The binder covers a patch of a ProQ/FinO family protein from the Rhizobium/Agrobacterium group, where loops meet helices bearing arginine and phenylalanine side chains. It is a 69-residue minibinder with three helices, the first of which lies across this patch. All structures and binding effects here come from computation, not from experiment.

Target sequence: MTKPWTVSRGPIVAADIDIHKAEAINALLVRPIGILPGKLGDHIRPFAIGLFEEIRALLKPDVGVTTLRRTVAAFVHSRRYYFASAQPDSFRHDIDGRQLEPVSDDDRVTAQNRFLTVEQ

Starting binder: SEEEEKAKLAVLKNASFEKAFEVKAAGQLDKLEELLRAFIKKKVKELGMAYDPKQEDIILQEVKEALAE

Computed backbone of the complex, before any changes:
């Protein structure tokens, strides 16, 4: 059993690869969303439960949902995103990047396990 | 700028923790210091930062503390 982290190593911030993934998401939308990092050092903000459906509502008319799902997956299934989610002081955020509830204990442990296993 | 340099340092520290856990997962903890110092030097260059051996030592110590947790 993985021991949950108790010391925060955050803030976890966007590197160039994370910015490129975020830009790819915003490019599919009728407007950029505030939760996504735009520059080096912006925070990686864990998504609220159900945020995908809110993002989907902003999808450009000529873009398919499958493309959005794949593009969002690249961002939220990244090692850096799992690292942010796994922090003991992690919070979920709304579409504008405002802090909501803490990431649940179960979800933090899940994120920690995924962070530790994303590459082999 | 000062803000830019702080952002680069935060990125460097985050990446160094990621690398440290990668080294642990690969069963290479006996080479942690060697691998992490090499990684930091490479990452500093990629980020366009000035190399600071005192900062490298601080990061290495912080990584060791995180791995002990």
């Amino acid at each position: 059993m993985t021991k949950p982290w108790t010391v925060s190593r955050g803030p976890i911030v966007a590197a160039d690869i994370d910015i490129h993934k975020a830009e790819a998401i915003n490019a599919l939308l009728v407007r950029p969303i505030g939760i996504l990092p735009g520059k080096l050092g912006d925070h990686i903000r864990p998504f609220a439960i159900g945020l995908f459906e809110e993002i989907r509502a902003l999808l450009k008319p000529d873009v398919g949902v499958t493309t959005l799902r794949r593009t969002v997956a690249a961002f939220v299934h990244s090692r850096r995103y799992y690292f942010a989610s796994a922090q003991p002081d992690s919070f979920r955020h709304d579409i504008d990047g405002r802090q909501l509830e803490p990431v649940s204990d179960d979800d933090r442990v899940t994120a920690q396990n995924r962070f530790l296993t994303v590459e082999q | 700028s000062e803000e830019e340099e702080k952002a680069k340092l935060a990125v460097l520290k985050n990446a160094s923790f990621e690398k440290a856990f990668e080294v642990k997962a690969a069963g290479q903890l006996d080479k942690l210091e060697e691998l992490l110092r090499a990684f930091i030097k490479k990452k500093v260059k990629e980020l366009g930062m000035a190399y600071d051996p005192k900062q490298e030592d601080i990061i290495l110590q912080e990584v060791k503390e995180a791995l002990a947790e």

Every mutation is in the binder, and each mutant is built on the best design so far and compared with it.

## Mutant 1

In p.Ser16Thr + p.Glu18Asp + p.Phe21Glu + p.Ile58Val, two interface residues of the first helix change. Glu18 touches target Arg79, Arg80 and Phe115, while Phe21 rests against target Trp5, Phe115 and Leu116. Ser16 and Ile58 make no lasting contact.

Predicted affinity rises, and all four mutations are kept. Asp18 forms a salt bridge with target Arg79 and a hydrogen bond with Gln120. Glu21 still touches target Trp5 and Phe115 and pairs with Arg9. These new charge pairs may explain the gain.

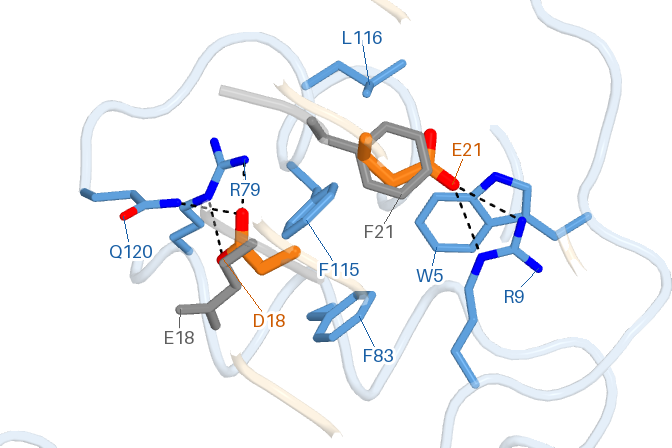
p.Glu18Asp and p.Phe21Glu near target Trp5, Arg9 and Arg79, with old side chains gray, new ones orange and target residues blue. Here and below, any dashes link polar atoms that lie close in one sampled model; the text goes by what most predictions agree on, which may be fewer bonds.

## Mutant 2

p.Asp18Met + p.Leu60Ile replaces the aspartate paired with target Arg79, plus a leucine with no stable target contact.

This mutant ranks higher and becomes the best design so far. Met18 nestles against target Arg79, Arg80, Phe83 and Phe115, and binder Glu21 gains a hydrogen bond to target Trp5. Flexible, nonpolar methionine probably suits the aromatic rings and the arginines' hydrocarbon stems, though Ile60 could also contribute.

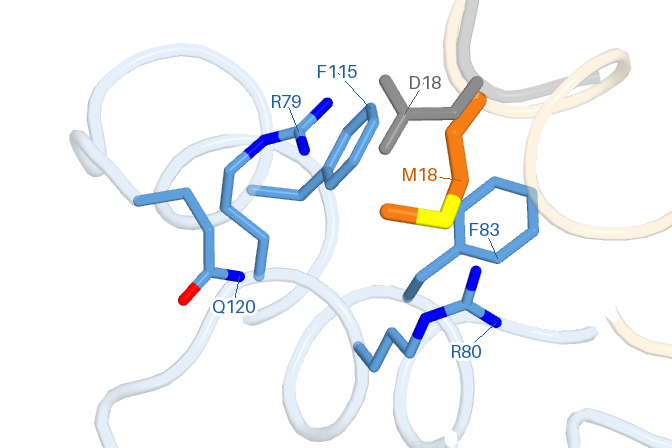
p.Asp18Met among target Arg79, Arg80, Phe83 and Phe115.

## Mutant 3

Next is p.Ala10Met + p.Asn14Ser + p.Glu22Asp + p.Ala66Gly. Ala10 touches target Val13. Asn14 hydrogen-bonds to the backbone of target Pro11 and Val13 and leans on Ile12. Glu22 pairs with target Arg79, and Ala66 grazes target Val7 and Arg9.

The combination is predicted to bind worse and is dropped. Most contacts survive, but Ser14 no longer reaches target Ile12. That loss may matter, as may glycine's tendency to loosen a helix.

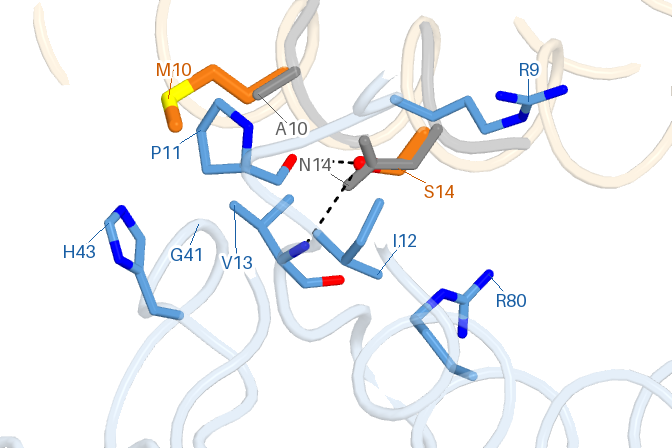
p.Asn14Ser and p.Ala10Met beside target Pro11, Ile12 and Val13.

## Mutant 4

p.Asn14Trp + p.Ala15Ser + p.Met18Trp + p.Glu21Met alters the binder's links to the target's Pro11–Val13 loop, Phe83 and Phe115, and Trp5 and Arg9. Ala15 only brushes target Arg80.

Predicted affinity falls sharply, and no reliable binding arrangement emerges. Two bulky tryptophans may crowd the interface just as the asparagine's hydrogen bonds and the glutamate's charge disappear.

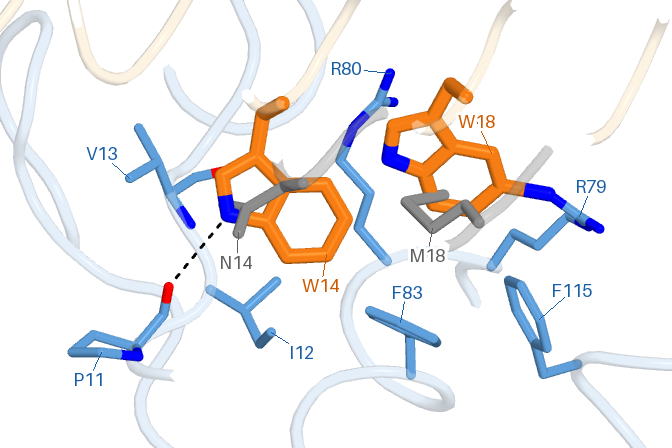
p.Asn14Trp and p.Met18Trp with target Pro11, Val13, Phe83 and Phe115.

## Mutant 5

p.Glu21Ala + p.Ala25Ile changes the glutamate that engages target Trp5 and Arg9, and an alanine just within reach of target Leu116.

The pair ranks far lower. Ala21 touches only target Phe115, while Ile25 settles against target Leu116. This nonpolar packing apparently cannot replace a salt bridge and a hydrogen bond.

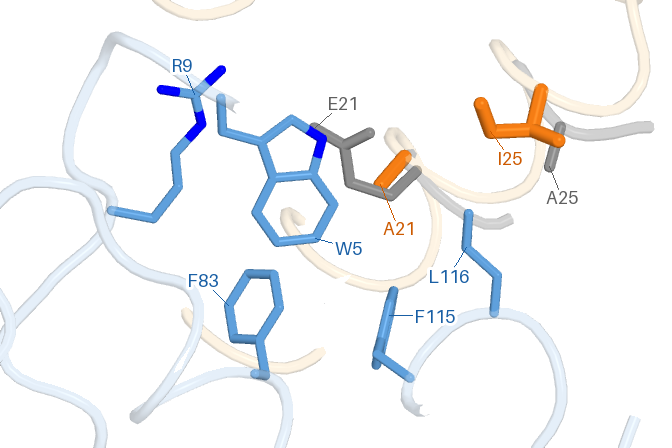
p.Glu21Ala and p.Ala25Ile near target Trp5, Arg9 and Leu116.

## Mutant 6

In p.Asn14Glu + p.Glu69Tyr, the loop-binding asparagine changes along with the binder's terminal residue, which hydrogen-bonds to target Thr6 and touches Val7.

This is predicted to diminish binding greatly. Glu14 gains a salt bridge with target Arg80 and keeps the Val13 bond, but loses the Pro11 bond. Tyr69 gives up target Thr6. Unlike asparagine's amide, a charged carboxylate cannot donate a hydrogen bond, which may make it a poor match for the loop.

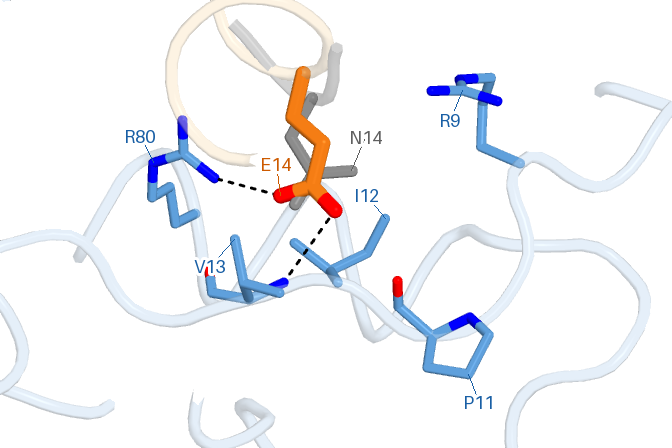
p.Asn14Glu with target Pro11, Val13 and Arg80.

## Mutant 7

p.Ala7Val + p.Val11Gln sits early in the first helix. Both original residues contact target Leu40, and Val11 also meets target Ala15.

Predicted affinity is essentially unchanged, and neither mutation is kept. Val7 adds contact with target Gly41, whereas Gln11 only skims the surface. A small gain and a small loss may cancel.

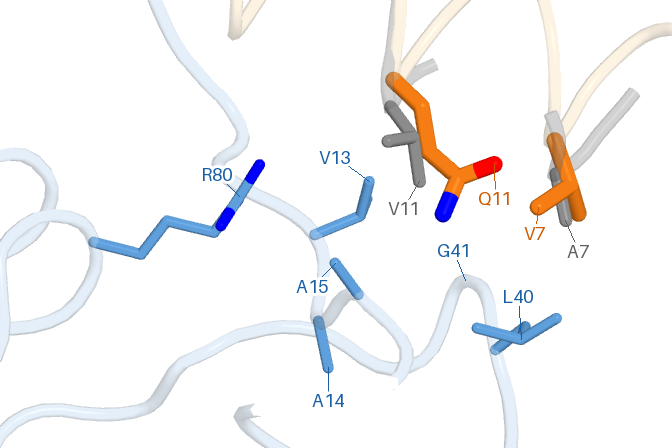
p.Val11Gln and p.Ala7Val near target Ala15, Leu40 and Gly41.

## Mutant 8

p.Phe17Trp + p.Glu69Phe swaps the ring lying against target Arg9 and Phe83, and the glutamate beside target Thr6 and Val7.

The mutant ranks about level, so the best design so far stands. Trp17 keeps both partners, while Phe69 has no persistent contact. The terminal contacts seem dispensable, which points toward position 14 as the trouble in mutant 6.

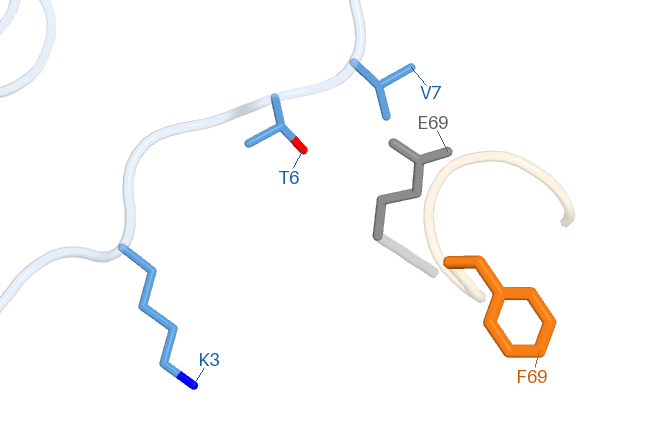
p.Glu69Phe near target Thr6 and Val7.

## Mutant 9

p.Glu22Trp + p.Ala66Thr replaces a salt-bridge partner of target Arg79 and a third-helix alanine that scarcely reaches target Val7 and Arg9.

Together they are predicted to boost binding, and both are carried forward. Trp22 lies against target Phe115 and Leu116 and hydrogen-bonds to the Phe115 backbone. Thr66 makes firmer contact with target Val7 and Arg9. The added packing plausibly outweighs the lost salt bridge and binder Met18's lost contact with target Arg79.

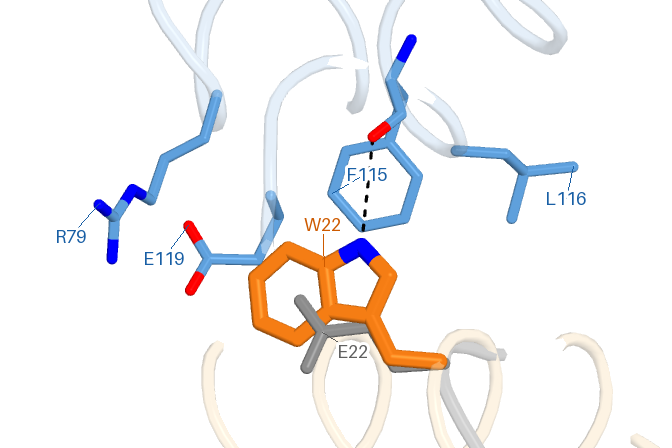
p.Glu22Trp with target Arg79, Phe115 and Leu116.

## Mutant 10

p.Glu4Val + p.Asn14Val combines a position lacking regular target contact with the asparagine bonded to target Pro11 and Val13.

The result ranks much lower, with no dependable model of the complex. Valine's side chain cannot form hydrogen bonds, so losing the grip on the loop is the likely cause.

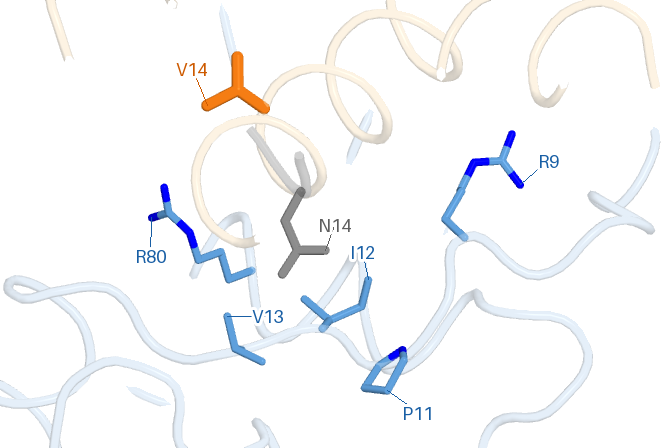
p.Asn14Val, overlaid on the earlier design's pose, beside target Pro11, Ile12 and Val13.

## Mutant 11

p.Glu21Lys + p.Lys43Leu changes the partner of target Trp5 and Arg9, and a second-helix lysine close to the like-charged target Arg80.

Predicted affinity falls steeply, and the binder's placement becomes uncertain. Any relief near target Arg80 is probably overwhelmed by putting a positive charge beside target Arg9.

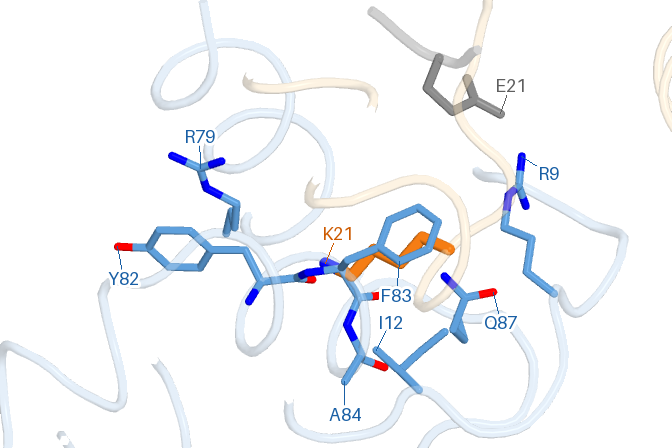
p.Glu21Lys, overlaid on the earlier design's pose, with target Arg9, Arg79 and Phe83.

## Mutant 12

In p.Lys8Gln + p.Phe17Asn, the lysine barely reaches target Leu40, while the phenylalanine presses against target Arg9 and Phe83.

This mutant is predicted to bind far worse and has no trustworthy docked structure. Small, polar asparagine presumably cannot replace the broad aromatic face that both phenylalanine and tryptophan offer.

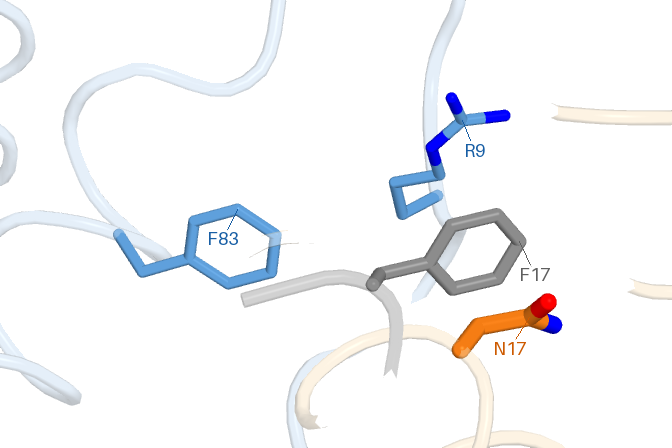
p.Phe17Asn near target Arg9 and Phe83.

## Mutant 13

p.Ala10Pro + p.Glu21Lys alters an alanine touching target Val13 and the glutamate paired with target Arg9.

It ranks far lower, with no convincing fit to the target. Charge reversal is again a suspect, but proline may also disrupt the first helix.

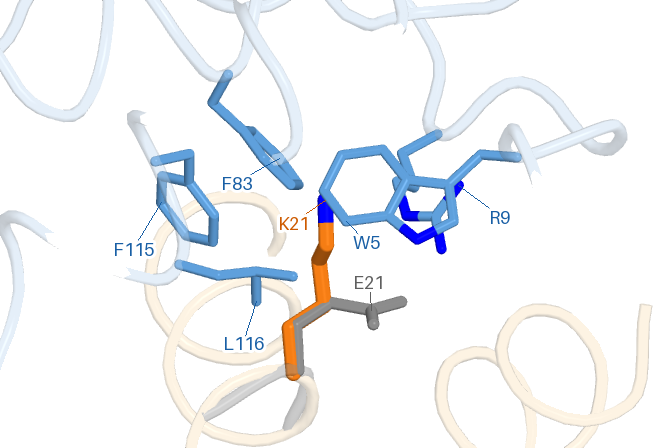
p.Glu21Lys, overlaid on the earlier design's pose, near target Trp5 and Arg9.

## Mutant 14

p.Asn14Asp + p.Glu21Asp puts aspartate at the sites contacting the target's Pro11–Val13 backbone and its Trp5 and Arg9.

These modest chemical changes are predicted to diminish binding severely, leaving the binding geometry unresolved. Asp14 lacks the amide donor, and Asp21 may be too short to reach both partners. Either could be responsible.

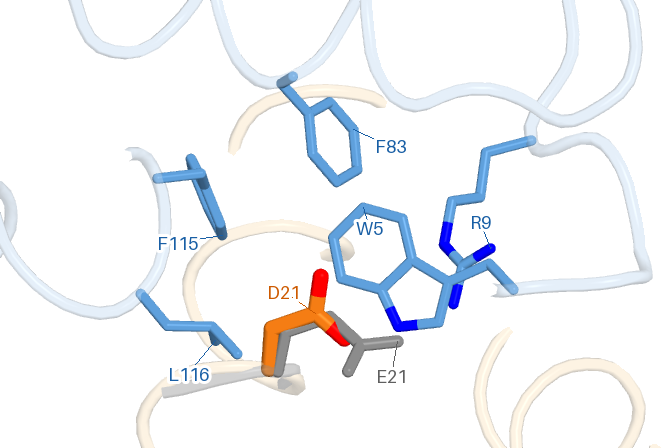
p.Glu21Asp, overlaid on the earlier design's pose, near target Trp5 and Arg9.

## Mutant 15

p.Val11Lys + p.Met18Asp + p.Trp22Ala + p.Thr66Ala changes four packing residues. Val11 meets target Ala15 and Leu40, Met18 and Trp22 share target Phe115, and Thr66 touches target Val7 and Arg9.

Predicted affinity falls a long way, and the complex cannot be modelled with confidence. Asp18 and Ala66 were both accommodated in mutant 1, so the cause may be the cumulative loss of packing, or the new charge at position 11.

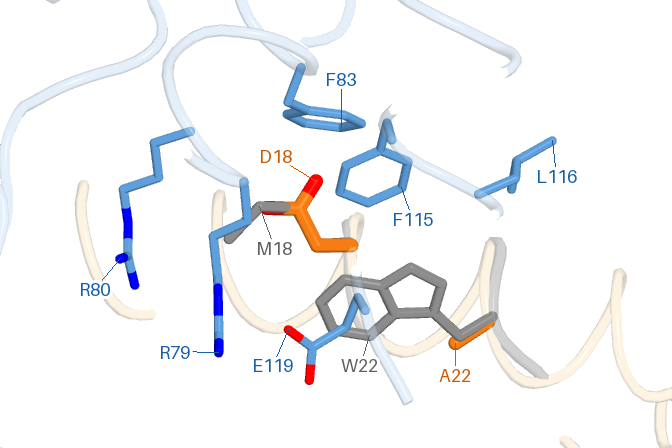
p.Met18Asp and p.Trp22Ala, overlaid on the earlier design's pose, with target Phe83, Phe115 and Leu116.

## Mutant 16

p.Glu4Tyr + p.Glu21Arg replaces one glutamate with no consistent target contact and another that engages target Trp5 and Arg9.

The mutant is predicted to bind much worse, without a credible bound position. Like lysine, arginine at position 21 probably repels target Arg9.

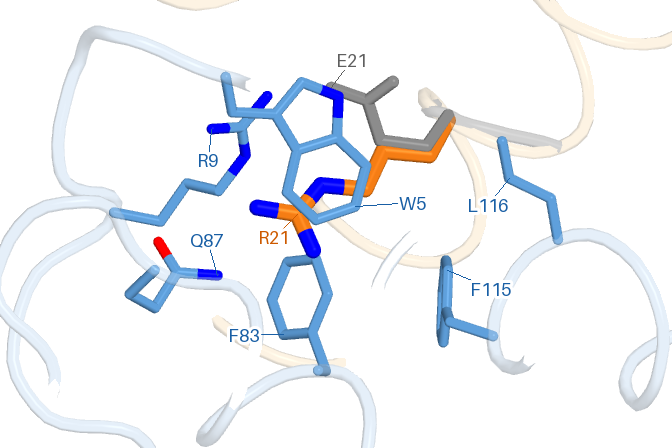
p.Glu21Arg, overlaid on the earlier design's pose, near target Trp5 and Arg9.

## What this target wants

Mutant 9 is the best design overall. It ranks far higher than the start, has a confidently predicted interface, and carries p.Ser16Thr + p.Glu18Met + p.Phe21Glu + p.Glu22Trp + p.Ile58Val + p.Leu60Ile + p.Ala66Thr.

Final binder: SEEEEKAKLAVLKNATFMKAEWVKAAGQLDKLEELLRAFIKKKVKELGMAYDPKQEDVIIQEVKETLAE

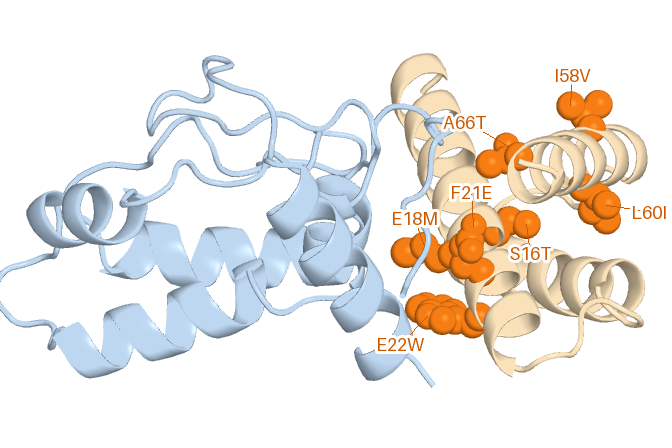
The final complex, with the target pale blue, the binder pale orange and side chains that differ from the start as orange spheres.

Because mutations always came in groups, individual roles remain inferences. The predictions favor two polar anchors on the binder's first helix: Asn14, hydrogen-bonding to the backbone of target Pro11 and Val13, and Glu21, with the charge and reach to engage target Arg9 and Trp5.

Around these, they favor packing: an aromatic ring at binder position 17 against target Arg9 and Phe83, methionine at 18 against target Arg80, Phe83 and Phe115, and tryptophan at 22 over target Phe115 and Leu116. Small nonpolar residues at binder positions 7, 10 and 11 and threonine at 66 complete the edges, while position 69 appears tolerant.

The predictions argue against replacing Asn14, shortening Glu21 or reversing its charge, and trading the packing residues for small or charged ones. Even on this arginine-rich surface, an extra salt bridge appears to be worth little if it costs the fit to the target's loop.